A methionine on one helix of the target, a DUF433 domain-containing protein from Cyanophyceae, lies at the heart of the site, surrounded by framework and CDR side chains of the starting nanobody. All structures and effects described here come from structure prediction, and no binding has been measured.

Target sequence: MVQATEHLYIVKDEHILGGEPIIKGTRTSVRAIVETWRMGVSPEEIPQGLPHLTLAQVFDALSYYSDHQDEINAYIERNRIPDELIDPLVRDL

Starting nanobody: QLQLVESGGGLVQAGGSMRLSCAASRNFDPPLKGWHRQAPGKQRELVAKIFNGTTSYADSVKGRFTISRDNTKNTVYLQMNSLKVEDTAVYYCAALNLDEASFYWGQGTQVTVSS

In silico complex, binder last:
Amino acid sequence: MVQATEHLYIVKDEHILGGEPIIKGTRTSVRAIVETWRMGVSPEEIPQGLPHLTLAQVFDALSYYSDHQDEINAYIERNRIPDELIDPLVRDL
Amino acid sequence: QLQLVESGGGLVQAGGSMRLSCAASRNFDPPLKGWHRQAPGKQRELVAKIFNGTTSYADSVKGRFTISRDNTKNTVYLQMNSLKVEDTAVYYCAALNLDEASFYWGQGTQVTVSS
Repeated sequence: MVQATEHLYIVKDEHILGGEPIIKGTRTSVRAIVETWRMGVSPEEIPQGLPHLTLAQVFDALSYYSDHQDEINAYIERNRIPDELIDPLVRDL
Repeated sequence: QLQLVESGGGLVQAGGSMRLSCAASRNFDPPLKGWHRQAPGKQRELVAKIFNGTTSYADSVKGRFTISRDNTKNTVYLQMNSLKVEDTAVYYCAALNLDEASFYWGQGTQVTVSS
């Protein structure tokens, strides 16, 4: 089931990325847009690397993030590999 | 099911050099790829990136580090020269996978620079 948000282009679909906020009609998450932007790629540049997106959709994703920072930051942290790469022997000490 | 695997880390003396590799598990030419690092007690920070063929670097590593790629091996490299103790961190590669519209991280490789 697709669930609308207060942002025109941002929806949640339980079948896509576990219901993460995505750009409507795509599988591109707000999280992916935010992480790309945090790597120093400007909003105007993002469609050059994600050509299925319009600038309006990119700005709407960043606007959603501005309204829902805790939610999106939580998805960002879940997507990162935790410190489980610490040597298992050291971890057990 | 894209996997990114870093290698090449270890112990090195200050002033030394080291090359990190990030291998992708399948054919891989993402528009955005890069290296981040996280020192103990600090936030993960961007070190270097390639976006649509254009490279850029954090000020702290400019002139010392070089990011590059080899699409024939599906590999991204970070050549680190003139290493300093403050470069000690876990280094992570990251990429935006256009086909899956997902942002991926590797497991990380430890770099320890001793004085």

Residues are numbered sequentially along each chain, not by an antibody scheme, which makes that methionine Met39. Each design makes one change to the incumbent, the best nanobody so far, and is compared with it.

## Design 1: Glu100 to Asp

Glu100 in the binder's CDR3 has no steady contact with the target. Shortening it to Asp is predicted to stabilize the complex, and this design becomes the incumbent. Asp100 only grazes target Arg27, while binder Trp105 gains a hydrogen bond to target Glu35, so the benefit may be partly indirect.

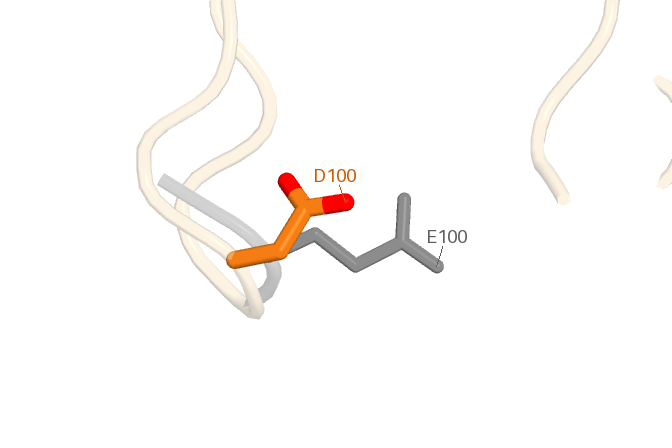
Glu100 to Asp, with the old side chain gray and the new one orange; target residues, blue in other close-ups, are too distant to be drawn. Throughout, dashed lines are the polar contacts of just the one model drawn; the text follows the consensus of the predictions, so the two can differ.

## Design 2: Leu98 to Met

Binder Leu98, in CDR3, rests against target Leu50. With Met in its place, predicted stability is about the same, and the incumbent stays. Met98 keeps that contact and also reaches target Pro51, which apparently adds little.

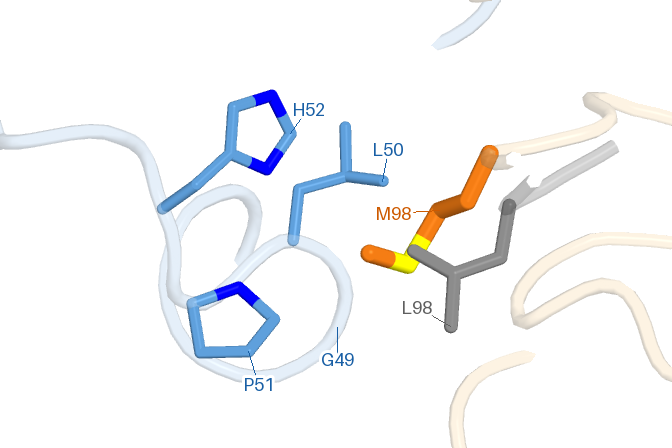
Leu98 to Met, with target Gly49, Leu50, Pro51 and His52.

## Design 3: Leu96 to Arg

Arg replaces Leu96, another CDR3 residue lying against target Leu50. The change is predicted to destabilize the complex severely and is dropped. No reliable pose emerges, but a long, charged side chain is probably hard to accommodate at this nonpolar contact.

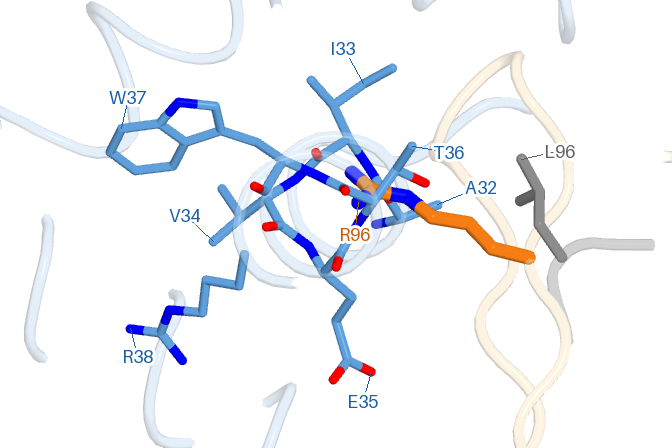
Leu96 to Arg, laid onto the incumbent's pose, with target residues Ala32 through Arg38.

## Design 4: Asp100 to Ser

Binder Asp100, which brushes target Arg27, becomes Ser. The prediction is a less stable complex, so Asp remains. Ser100 makes marginal contact with target Arg27 and Thr28, and the cost may lie in losing a negative charge near the arginine.

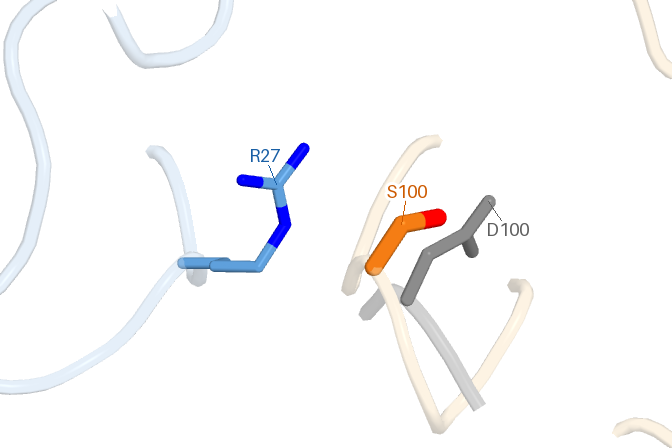
Asp100 to Ser, beside target Arg27.

## Design 5: Ala101 to Gly

In CDR3, Ala101 sits against target Thr28. Changing it to Gly is predicted to be neutral, and the incumbent keeps Ala. Gly101 forms a backbone hydrogen bond to target Ser29, which may offset the lost methyl contact.

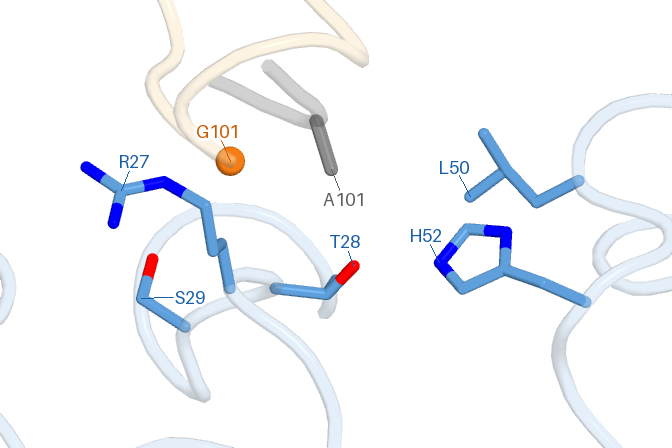
Ala101 to Gly, with target Arg27, Thr28, Ser29, Leu50 and His52.

## Design 6: Asn52 to Leu

Asn52 in the binder's CDR2 hydrogen-bonds to the backbone of target Gln48. Leu at this position is predicted to stabilize the complex greatly, and it is carried forward with Asp100. Leu52 lies against target Gln48 and Gly49. Covering this surface with a nonpolar group seems worth more than a hydrogen bond for which water can compete.

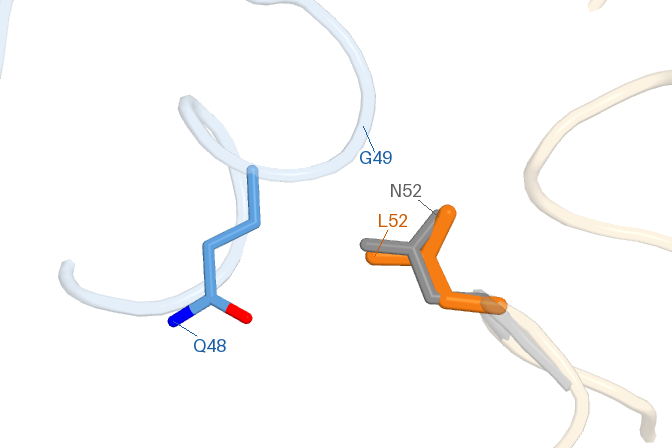
Asn52 to Leu, with target Gln48 and Gly49.

## Design 7: Lys49 to Trp

Binder Lys49, in CDR2, contacts target Met39 and hydrogen-bonds to its backbone. A large destabilization is predicted when it becomes Trp, and Lys is retained. The variant cannot be placed with confidence. A rigid indole probably cannot fit the space or reproduce the hydrogen bond of the slender lysine.

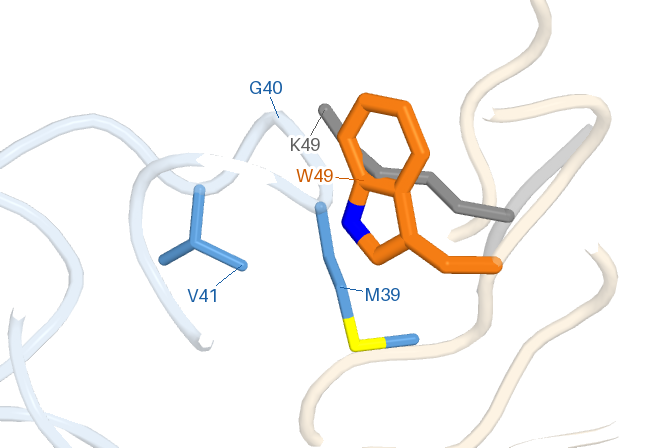
Lys49 to Trp, with target Met39, Gly40 and Val41.

## Design 8: Leu98 to Glu

Glu replaces binder Leu98 at its contact with target Leu50. Predicted stability hardly moves, and the incumbent stands. Glu98 only skims target Gly49 and Leu50. Since Leu, Met and Glu fare alike, packing at this position appears to contribute little.

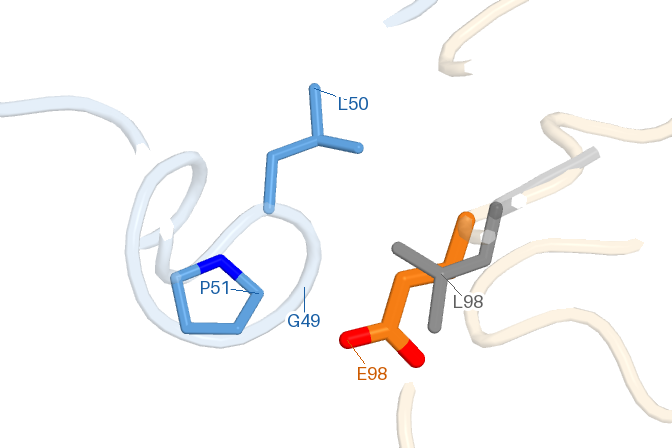
Leu98 to Glu, with target Gly49, Leu50 and Pro51.

## Design 9: Asp100 to Ile

Binder Asp100, in light contact with target Arg27, changes to Ile. This is predicted to destabilize the complex strongly and is not kept. Ile100 touches Arg27 just as lightly, but binder Phe103 loses its contact with target Ala32. Asp outperforms Glu, Ser and Ile, suggesting that a short acidic side chain suits both the loop's shape and the nearby positive charge.

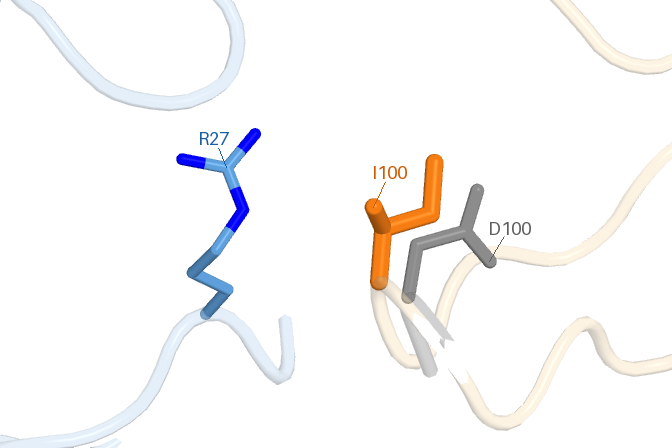
Asp100 to Ile, beside target Arg27.

## Design 10: Phe103 to Leu

Phe103 in CDR3 nestles against target Ala32, Glu35 and Met39, and its backbone hydrogen-bonds to target Asn79. With Leu here, the modelled complex is much less stable, so Phe stays. Leu103 retains only the Glu35 and Met39 contacts. Binder Leu52 also parts from target Gly49, and binder Trp105 loses its hydrogen bond to target Glu35 and its contact with target Arg80. The ring may therefore help seat the whole nanobody.

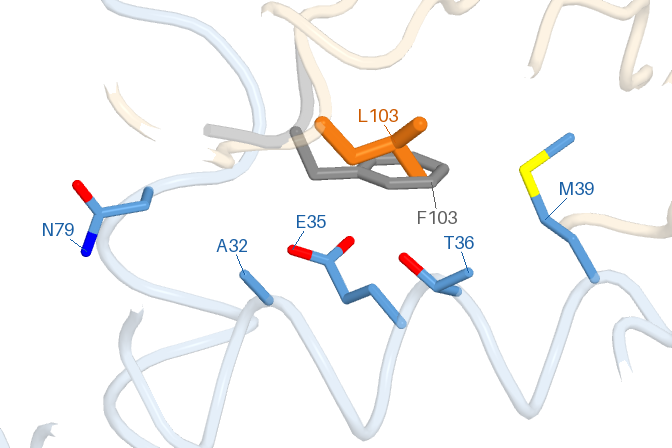
Phe103 to Leu, with target Ala32, Glu35, Thr36, Met39 and Asn79.

## Design 11: Leu32 to Ile

Leu32 in the binder's CDR1 contacts target Thr36, Met39 and Val41. Its isomer Ile is predicted to destabilize the complex sharply and is discarded. Ile32 has the same partners, while binder Lys49 gains contact with target Val41 and binder Phe103 loses target Ala32. These shifts do not readily explain so large an effect, though branching nearer the backbone may disturb a close fit.

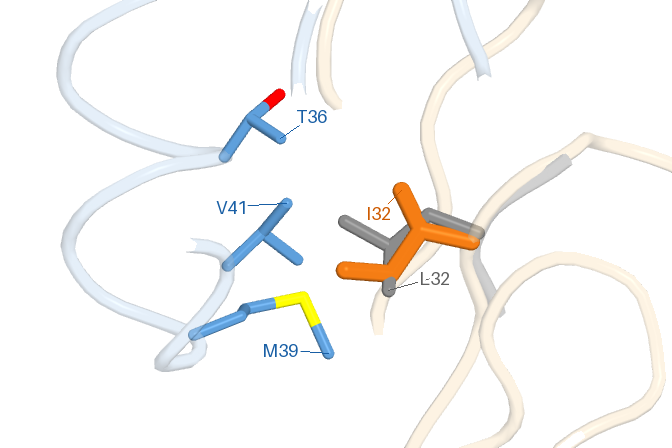
Leu32 to Ile, with target Thr36, Met39 and Val41.

## Design 12: Phe103 to Asp

Asp takes the place of binder Phe103, whose target partners are Ala32, Glu35, Met39 and Asn79. Severe destabilization is predicted, leaving the incumbent in place. The resulting pose is uncertain, but Asp presumably gives up the ring's packing and brings a negative charge close to target Glu35.

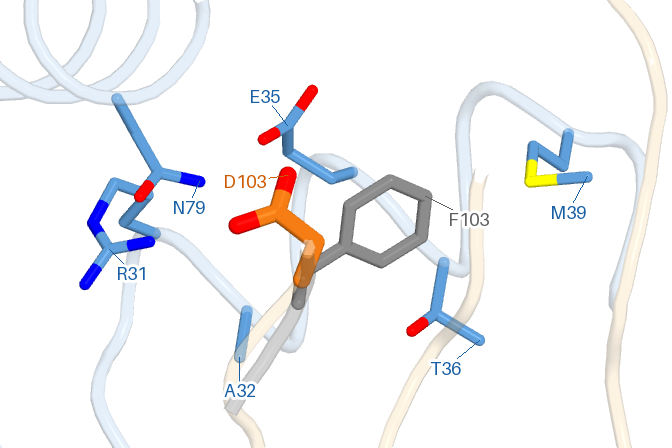
Phe103 to Asp, laid onto the incumbent's pose, with target Arg31, Ala32, Glu35, Thr36, Met39 and Asn79.

## Design 13: Gly34 to Ala

Binder Gly34, in CDR1, just reaches target Met39. Changing it to Ala is predicted to destabilize the complex, and Gly is kept. Ala34 makes fuller contact with Met39, but its methyl group may intrude on space the methionine needs.

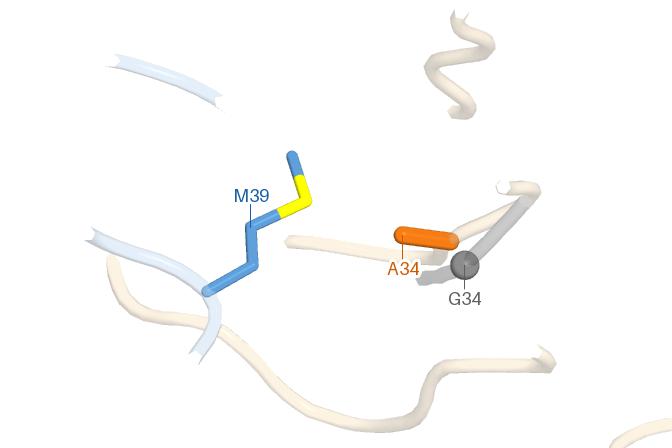
Gly34 to Ala, beside target Met39.

## Design 14: Gly34 to Leu

The same binder glycine, at the edge of target Met39, now becomes Leu. The predicted destabilization is large, and the change is rejected. No dependable pose is available, yet the penalty grows from Ala to Leu, consistent with glycine leaving a hollow for Met39.

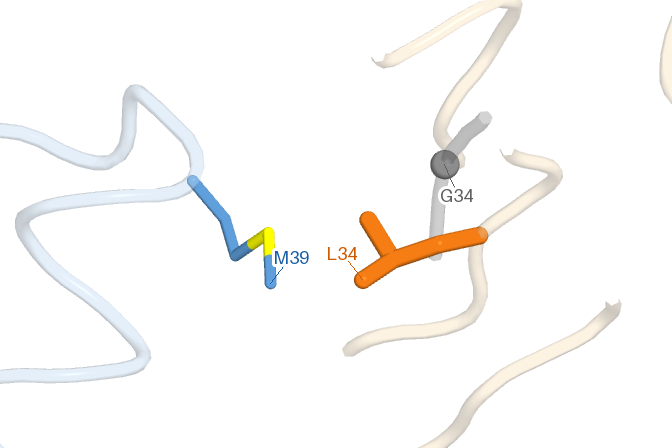
Gly34 to Leu, beside target Met39.

## Design 15: Ser102 to Asp

Ser102 in CDR3 has no lasting target contact. Asp here is predicted to stabilize the complex, and it joins Asp100 and Leu52 in the incumbent. Asp102 forms a salt bridge with target Arg31, the likely source of the gain.

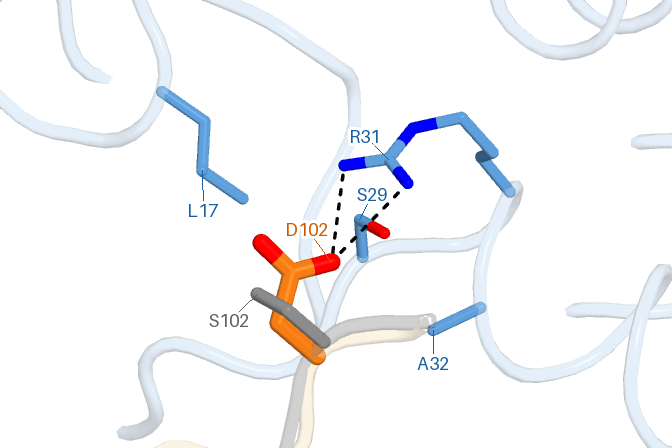
Ser102 to Asp, with target Leu17, Ser29, Arg31 and Ala32.

## Design 16: Leu52 to Lys

Binder Leu52, which covers target Gln48 and Gly49, becomes Lys. The complex is predicted to be about as stable as before, and Leu stays. Lys52 lies along Gln48 and hydrogen-bonds to its backbone. Asn also makes such a bond, so the advantage shared by Leu and Lys probably comes from their aliphatic contact with Gln48.

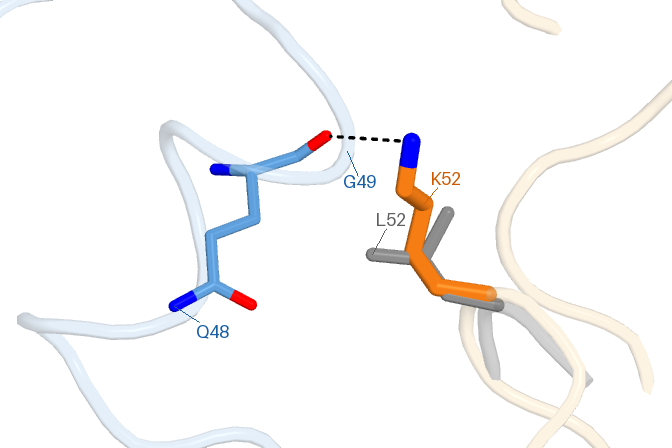
Leu52 to Lys, with target Gln48 and Gly49.

## Design 17: Phe51 to Trp

Phe51 in CDR2 lies across target Val41, Glu45 and Gly49. Enlarging it to Trp has no clear predicted effect, so the incumbent is unchanged. Trp51 keeps these contacts and adds target Ile46, suggesting that the patch has room for either aromatic group.

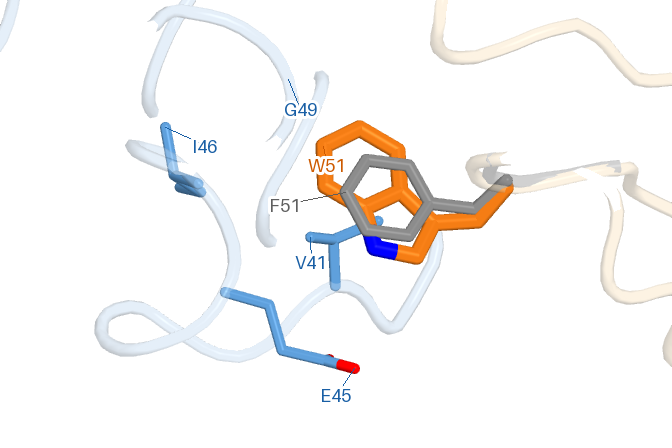
Phe51 to Trp, with target Val41, Glu45, Ile46 and Gly49.

## Design 18: Asn97 to Ser

Ser replaces Asn97, a CDR3 residue without a consistent target partner. The change is predicted neither to stabilize nor to destabilize the complex appreciably and is not adopted. Ser97 has only a glancing contact with target Leu50, as expected of a peripheral position.

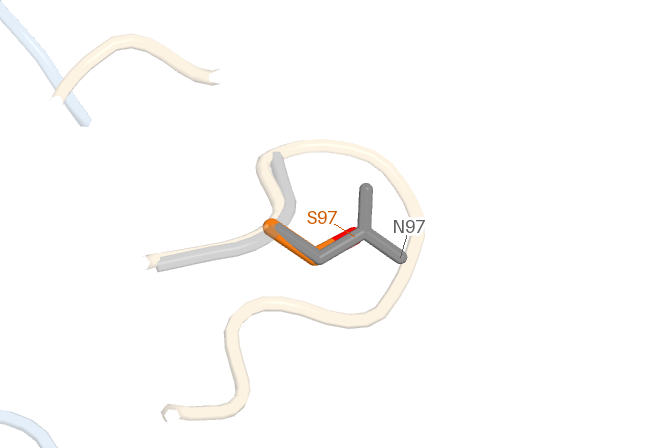
Asn97 to Ser, with no target residue near enough to be drawn.

## Design 19: Phe103 to Val

Binder Phe103, in contact with target Ala32, Glu35, Met39 and Asn79, changes to Val. This is predicted to destabilize the complex greatly, and Phe remains. Val103 keeps the Glu35 contact and the backbone hydrogen bond to Asn79 but no longer reaches Ala32 or Met39. Binder Lys49 now leans on target Gly40 but loses its hydrogen bonds to the backbone of target Met39 and Gly40. As with Leu, a smaller nonpolar group seems unable to replace the ring.

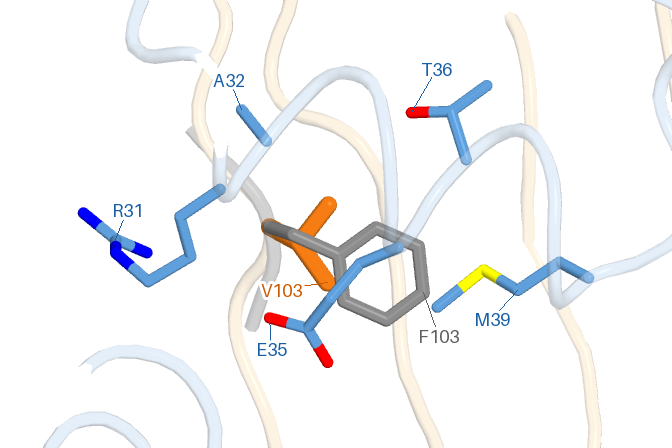
Phe103 to Val, with target Arg31, Ala32, Glu35, Thr36 and Met39.

## The resulting nanobody

The best design overall is design 15, which combines Asn52 to Leu, Glu100 to Asp and Ser102 to Asp. Its complex is predicted to be far more stable than the starting one, and its interface is modelled with confidence.

Final sequence: QLQLVESGGGLVQAGGSMRLSCAASRNFDPPLKGWHRQAPGKQRELVAKIFLGTTSYADSVKGRFTISRDNTKNTVYLQMNSLKVEDTAVYYCAALNLDDADFYWGQGTQVTVSS

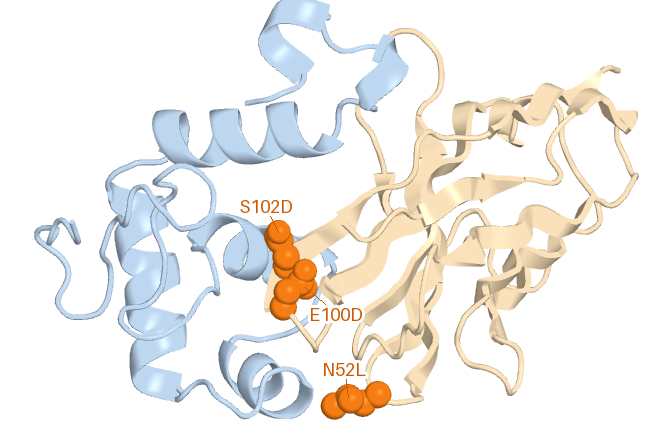
The whole final complex, with the target pale blue, the binder pale orange and the side chains that differ from the start as orange spheres.

## What the target asks of a binder

The predictions favor a close fit around target Met39. On the binder, this means an aromatic Phe at 103, Leu at 32, Gly at 34 to leave room, and Lys at 49 to hydrogen-bond to the target backbone. The framework residues His36 and Leu46 also contact Met39, and Trp105 engages target Glu35 and Arg80, although these binder positions are untested.

Around this core, the predictions favor Leu at binder position 96 against target Leu50, and a side chain with aliphatic reach, Leu or Lys, at 52 against target Gln48. Asp is preferred at 100 and 102, near target Arg27 and Arg31 respectively. Binder positions 51, 97, 98 and 101 accept the alternatives tried without clear gain.

The changes to avoid, on these predictions, are smaller or acidic residues at binder position 103, Ile at 32, added bulk at 34, Trp at 49, Arg at 96, and Ser or Ile at 100. An extra contact alone is no guarantee of greater predicted stability.